Side-chain replacements in a nanobody directed at EsiB

The target was the secretory immunoglobulin A-binding protein EsiB from an unclassified Arsenophonus.

Target sequence: MSAAYKQETDAQNNLAVLYATGKGIKKNIFRAIMWFATAAKLNNTVAKENLTRLQTSLVVKPTDLKLSKKYD

Starting nanobody, numbered sequentially along the chain: QVQLVESGGGVVQPGRSLRLSCAASGSVFLLDTMGWYRQAPGKQRELVASIRIRSGSTNYADSVKGRFTISRDNSKNTMYLQMNSLKPEDTAVYYCYAKDIFGGGPPLDRTNDYWGQGTQVTVSS

All structures and binding outcomes described here were computed by a predictive model, and none was measured.

1. The first variant carried p.Leu30Ile in CDR1. The starting nanobody had no reliable placement on the target, so no contacts could be assigned to Leu30. Computed binding went up, and the variant became the working design, the base for further replacements. The complex now had a defined pose, with Ile30 against target Thr21. The β-branched side chain may have suited the loop in this sequence, although one small contact did not fully explain the gain.

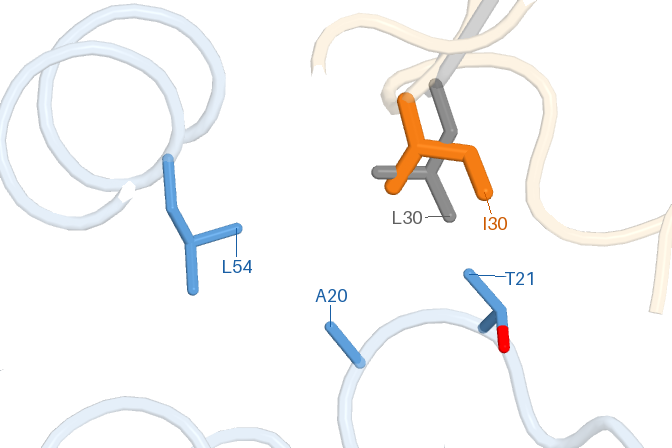
The site of p.Leu30Ile, with the old side chain in gray, the new one in orange and target Ala20, Thr21 and Leu54 in blue. Throughout, dashed lines are the polar contacts of just the one model drawn; a bond that most other predictions lack is treated as absent in the text.

2. The replacement p.Phe102Leu changed a CDR3 residue that lay against target Val17, Ala20, Thr21, Phe36, Asn50 and Leu54. It was predicted to be very harmful and was dropped. No dependable pose remained, probably because leucine, although hydrophobic, could not cover this broad, largely nonpolar patch as an aromatic ring did.

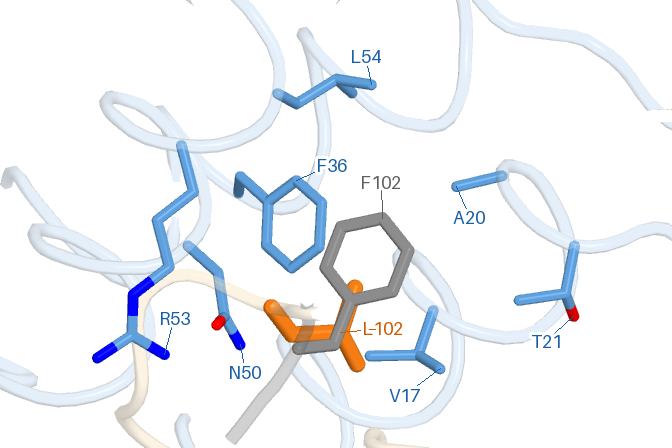
The p.Phe102Leu variant laid onto the earlier pose, near target Val17, Phe36 and Leu54.

3. In CDR3, p.Ile101Leu altered a side chain that rested on target Arg53. Computed binding went down, and Ile101 was retained. The variant could not be placed with confidence. Since the two residues are isomers, branching was more likely to have mattered than size.

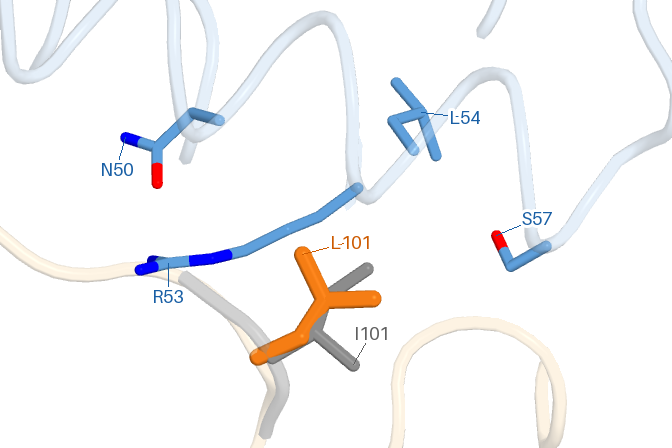
The site of p.Ile101Leu, with target Asn50, Arg53, Leu54 and Ser57.

4. Gly105 in CDR3 had no consistent contact with the target when p.Gly105Leu was introduced. Computed binding fell sharply, so the glycine stayed. The pose became uncertain, suggesting that the loop, as then constituted, needed the flexibility or small size of glycine.

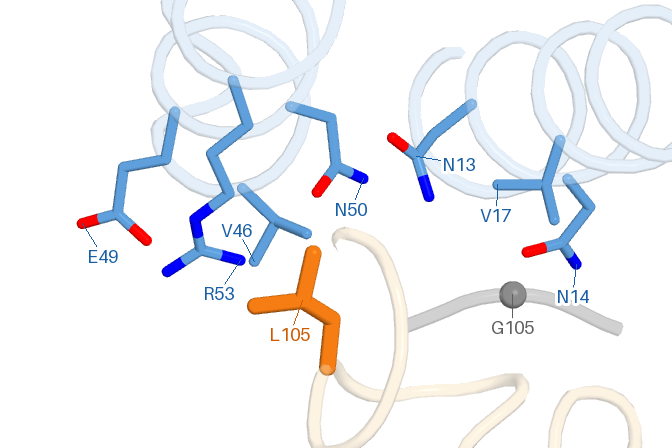
The p.Gly105Leu variant laid onto the earlier pose, near target Asn13, Asn14 and Val46.

5. The same glycine, which lacked a steady partner, was given an aromatic ring by p.Gly105Phe. This was predicted to be very harmful and was not kept. No reliable complex emerged, perhaps because the ring found no room between this loop and the target.

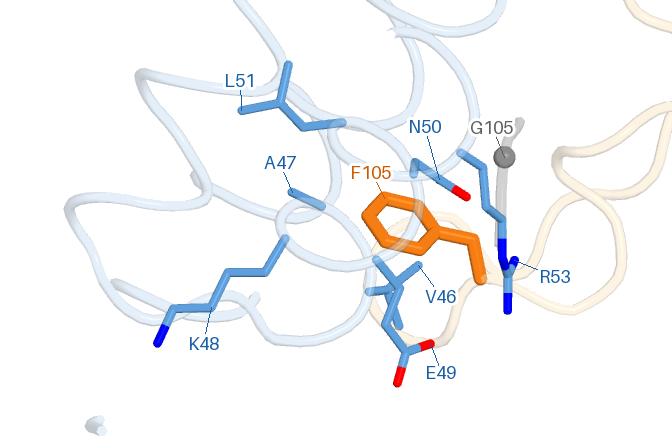
The p.Gly105Phe variant laid onto the earlier pose, near target Val46, Glu49 and Asn50.

6. This variant combined p.Val28Glu, p.Phe29Val and p.Phe102Arg. In CDR1, Val28 had no stable contact and Phe29 touched target Ile29 and Leu58, while Phe102 covered the patch around target Phe36. Computed binding went far down, and the set was discarded. The nanobody lost its defined position. Placing a charge on a nonpolar patch was a plausible cause, but the replacements were not separated.

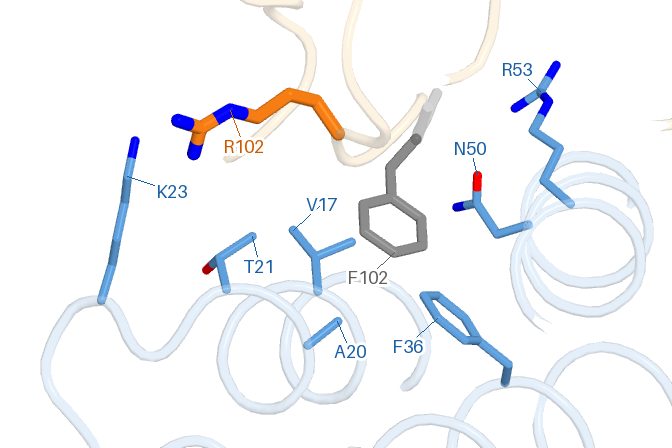
The site of p.Phe102Arg, with target Val17, Ala20, Thr21 and Phe36.

7. The replacements p.Ile30Tyr, p.Ile53Val, p.Arg54Tyr and p.Ile101Ala were made together. Ile30 had touched target Thr21, and Ile101 target Arg53; in CDR2, Ile53 had no steady partner and Arg54 hydrogen-bonded to target Ser57. The combination was predicted to be very harmful and was rejected. It gave no trustworthy pose, possibly because several contacts were disturbed at once.

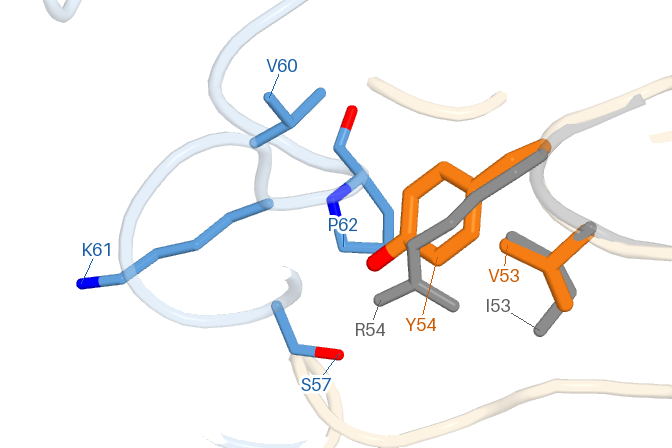
The sites of p.Arg54Tyr and p.Ile53Val laid onto the earlier pose, near target Ser57, Val60 and Pro62.

8. With p.Arg54Gly, the binder gave up the side chain that hydrogen-bonded to target Ser57. A large drop in computed binding followed, and Arg54 was kept. The pose was no longer well defined. Beyond removing that bond, glycine would have removed bulk and charge and might have loosened CDR2.

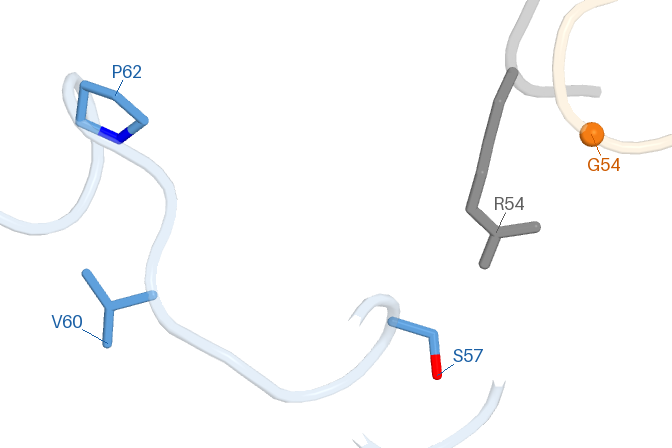
The site of p.Arg54Gly, with target Ser57, Val60 and Pro62.

9. Next came p.Phe29Ser, p.Leu31Ile, p.Gly105Phe and p.Pro106Val. Phe29 had lain against target Ile29 and Leu58, Pro106 had grazed target Asn14, and Leu31 and Gly105 had no lasting contacts. Computed binding went down steeply, and none was carried forward. No convincing pose was found. The phenylalanine at 105 could have been enough, given variant 5, although the others may have contributed.

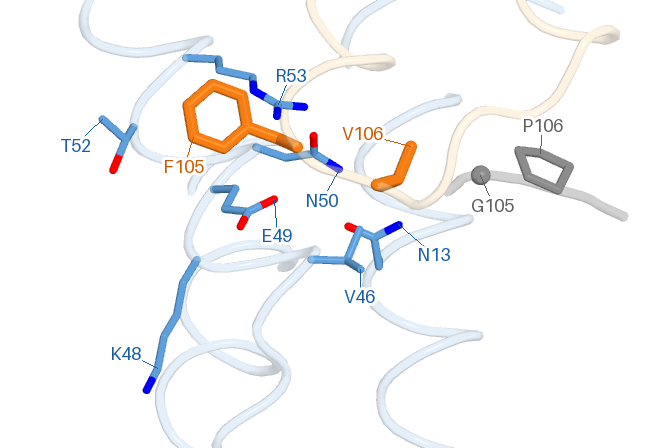
The sites of p.Gly105Phe and p.Pro106Val laid onto the earlier pose, near target Asn13, Val46 and Glu49.

10. This variant carried p.Ile53Trp, p.Gly103His and p.Tyr114Trp. Ile53 had no steady contact; in CDR3, the Gly103 backbone hydrogen-bonded to target Asn50 and Tyr114 leaned on target Lys23. The set was predicted to be harmless but no improvement, and was not adopted. His103 made backbone hydrogen bonds to target Asn13 and Asn50 and both touched and hydrogen-bonded to target Arg53. Trp114 met target Thr21 and Lys23, whereas Trp53 found no partner. The bond from Arg54 to target Ser57 disappeared, so gains and losses may have cancelled.

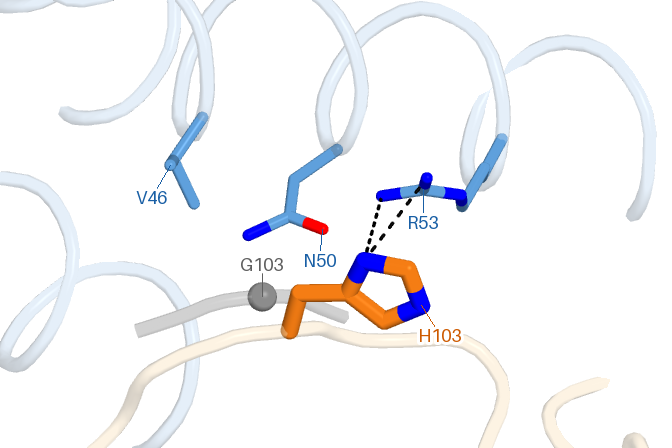
The site of p.Gly103His, with target Val46, Asn50 and Arg53.

11. The replacement p.Gly105Ile put a β-branched residue in place of a glycine that still lacked a regular contact. It was predicted to be very harmful and was set aside. As in variants 4 and 5, the pose became unreliable, again suggesting that this version of the loop could not accommodate bulk there.

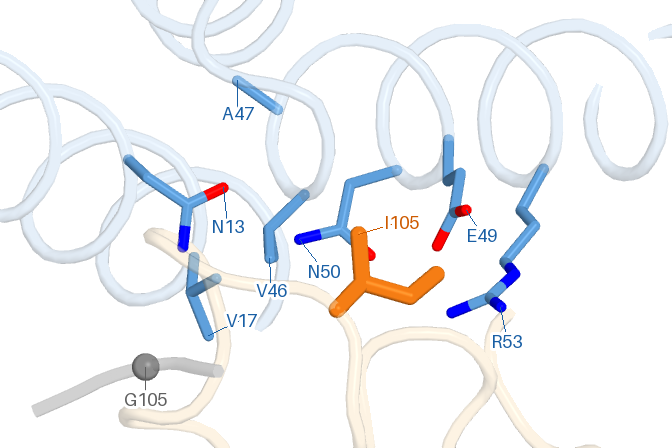
The p.Gly105Ile variant laid onto the earlier pose, near target Asn13, Val17 and Val46.

12. Ile101, which sat against target Arg53, was enlarged by p.Ile101Trp. Computed binding dropped greatly, and isoleucine remained. The variant had no secure placement. Together with variant 3, this pointed to a position sensitive to shape, where hydrophobicity alone was insufficient.

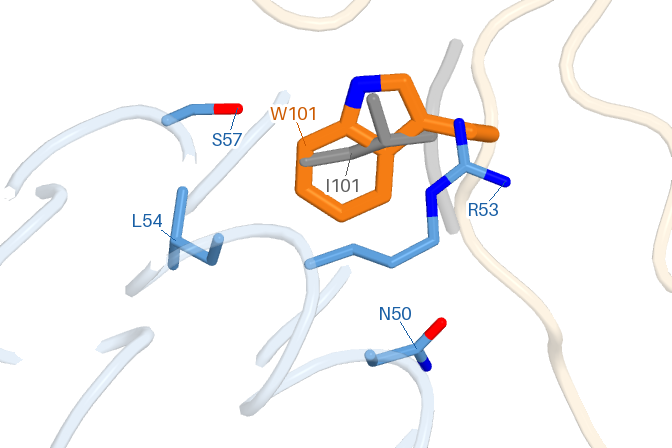
The site of p.Ile101Trp, with target Asn50, Arg53, Leu54 and Ser57.

13. In CDR3, p.Pro106Asn replaced a proline that only brushed target Asn14. Computed binding was about level, and the working design was unchanged. Asn106 made no consistent contact, and the pose moved. Binder Arg54 exchanged its hydrogen bond to target Ser57 for packing there and a bond to the backbone of target Val60. Binder Asn74 reached target Pro62, while the Asp113 backbone lost its bond to target Lys23. These changes appeared to offset one another.

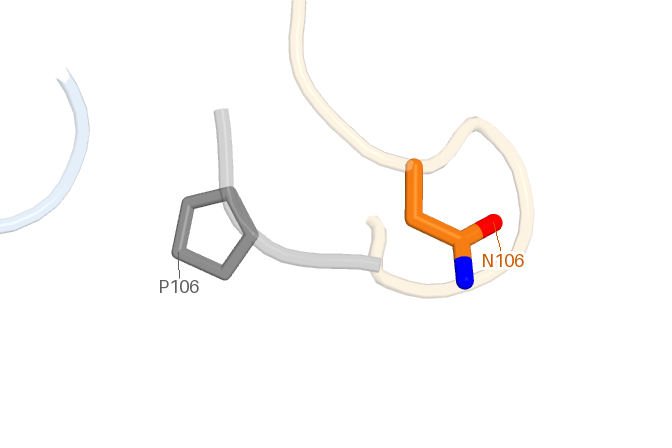
The site of p.Pro106Asn, with the old binder laid onto the new pose and no target residue close enough to be drawn.

14. The neighboring proline, which had no stable target contact, was changed by p.Pro107His. This was predicted to be harmless, without benefit, and was not retained. In a shifted pose, His107 lightly touched target Asp10 and Asn14. Hydrogen bonds from Arg54 to target Ser57 and from the Arg110 backbone to target Lys23 were lost, suggesting that neither was essential.

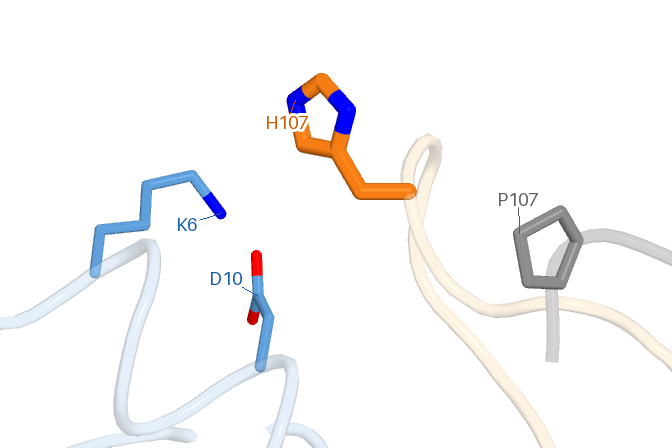
The site of p.Pro107His near target Lys6 and Asp10, with the old binder laid onto the new pose.

15. The replacement p.Gly103Arg added a long, charged side chain where the binder backbone hydrogen-bonded to target Asn50. Computed binding rose, and this variant became the working design. The Arg103 backbone bonded to target Asn13 and Asn50, and its side chain lay against target Arg53 despite their like charges. The Arg110 backbone lost its bond to target Lys23. Added packing and a less flexible loop may have outweighed the repulsion, although His103 had made similar contacts in variant 10 without a net gain for that set.

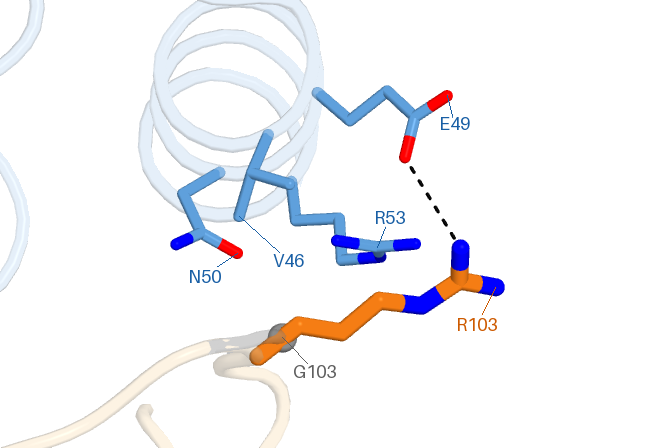
The site of p.Gly103Arg, with target Val46, Glu49, Asn50 and Arg53.

16. This variant combined p.Gly105Leu, p.Thr111Leu and p.Asp113Glu in CDR3. By then the Gly105 backbone hydrogen-bonded to target Asn14; the Thr111 backbone bonded to target Lys23, which Asp113 scarcely reached. The set was predicted to be helpful and was carried forward. The pose shifted, and both leucines preserved those bonds while adding packing, Leu105 against target Asp10, Asn13 and Val46 and Leu111 against target Leu18. The backbones of Glu113 and Ile101 bonded to target Lys23 and Arg53, respectively, and Arg103 moved from the like-charged target Arg53 to target Val46. Because p.Gly105Leu alone had been very harmful in the prediction for variant 4, its fit here probably depended on Arg103, the accompanying replacements or both.

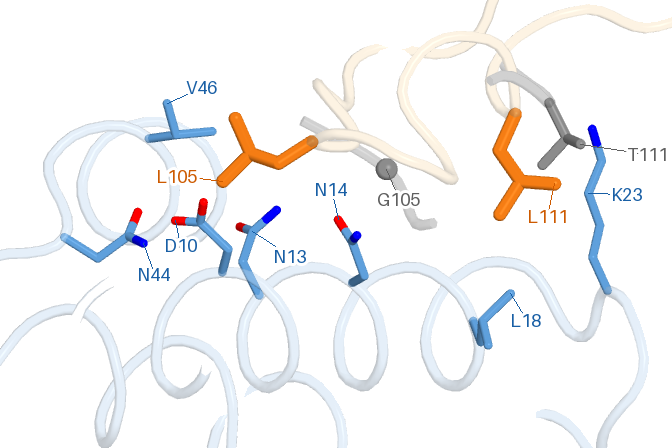
The sites of p.Gly105Leu and p.Thr111Leu near target Asn13, Asn14, Leu18 and Val46, with the old binder laid onto the new pose.

17. In CDR1, p.Ile30Ser exchanged the side chain resting on target Thr21 for a small polar one. Computed binding went down, and Ile30 stayed. Ser30 held no steady contact, and Phe29 came away from target Leu58. Binder Gln1 gained a backbone-to-backbone hydrogen bond with target Thr21, and Leu111 reached target Asn14, but these apparently did not make up for the lost nonpolar packing.

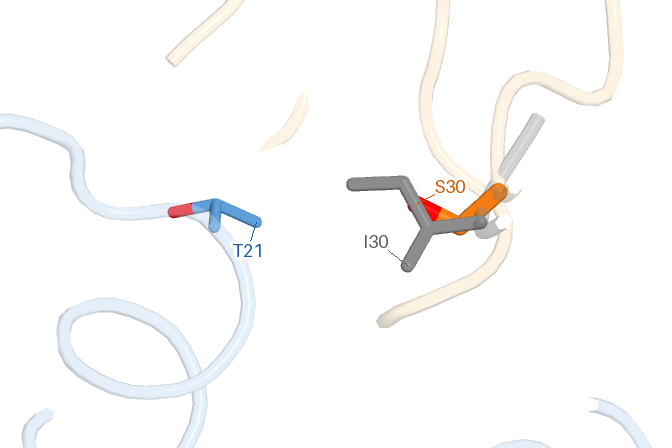
The site of p.Ile30Ser, with target Thr21.

18. The replacement p.Phe29Ser removed a ring that lay against target Leu58. It was predicted to be harmless, with no clear gain, so the working design stood. Ser29 only grazed target Ser57, and the backbone bond between Gln1 and target Thr21 appeared again. The ring seemed dispensable at this stage, or its loss was balanced by that bond.

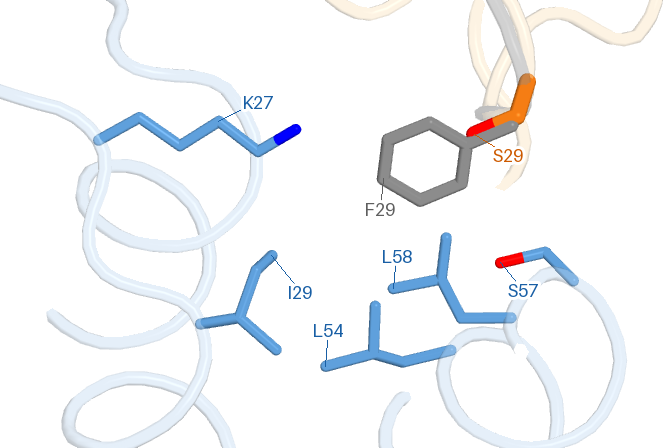
The site of p.Phe29Ser, with target Ile29, Ser57 and Leu58.

19. The replacements p.Phe29Ser, p.Ile30Leu, p.Leu108Gly and p.Asp109Gln were introduced together. Binder Phe29, Ile30 and Leu108 had touched target Leu58, Thr21 and Asn14, respectively, while Asp109, beside Leu108 in CDR3, had no regular partner. Computed binding went up, and all were kept. Leu30, the starting residue, now lay against target Thr21, so isoleucine was not required in this setting. Gly108 skimmed target Asn14, and Ser29 and Gln109 made no stable contacts. Leu111 gained packing against target Asn14, and Gln1 formed its backbone bond with target Thr21. Both contacts had also appeared in variant 17, so they did not by themselves explain the gain, and no single replacement could be credited.

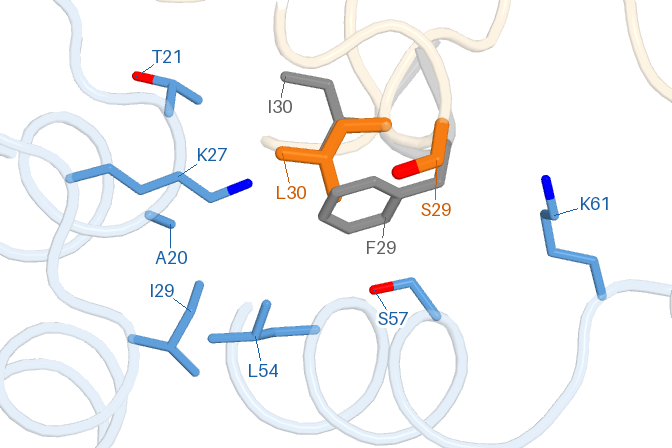
The sites of p.Phe29Ser and p.Ile30Leu, with target Ala20, Thr21, Lys27 and Ile29.

Variant 19 was the best design overall. Its computed binding was far above that of the starting nanobody, and its interface was predicted with moderate confidence.

Final nanobody sequence: QVQLVESGGGVVQPGRSLRLSCAASGSVSLLDTMGWYRQAPGKQRELVASIRIRSGSTNYADSVKGRFTISRDNSKNTMYLQMNSLKPEDTAVYYCYAKDIFRGLPPGQRLNEYWGQGTQVTVSS

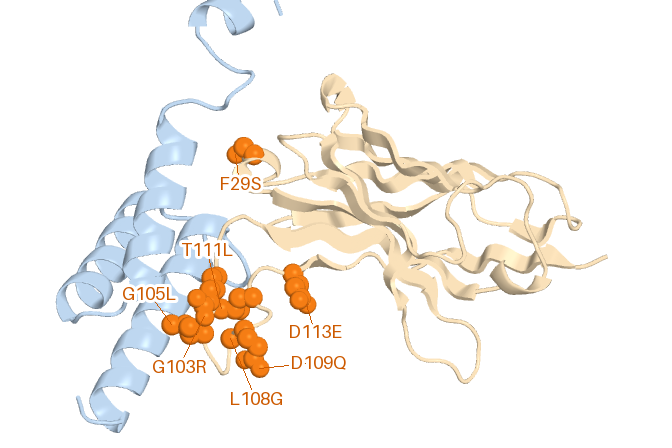
The whole final complex, with the target in pale blue, the binder in pale orange and the side chains that differ from the start as orange spheres.

The predictions favored a binder that engaged the target's helices mainly through CDR3. At its center they favored an aromatic Phe102 on the patch formed by target Val17, Ala20, Thr21, Phe36, Asn50 and Leu54. On either side they favored a β-branched Ile101 against target Arg53, and Arg103, which touched target Val46 and bonded through its backbone to target Asn13 and Asn50. With Arg103 present, Leu105, Leu111 and Glu113 were favored as a group, extending the packing to target Asp10 and Leu18 and providing backbone hydrogen bonds to target Asn14 and Lys23. Tyr114 also rested on that lysine.

Outside CDR3, the predictions favored an aliphatic residue at binder position 30 against target Thr21, with isoleucine preferred at first and leucine accepted in the final sequence. The backbone of that threonine was held by binder Gln1 and Ser27, and Ser27 also bonded to target Lys27, although neither binder position was varied. Binder positions 29, 106 and 107 each tolerated a polar replacement made alone.

The changes to avoid, according to the predictions, were leucine and probably a charged residue at binder position 102, leucine or tryptophan at 101, serine at 30, and glycine at 54, even though Arg54 was not among the final contacts. Bulky residues at 105 were disfavored whenever they were tried without the accompanying changes at 103, 111 and 113.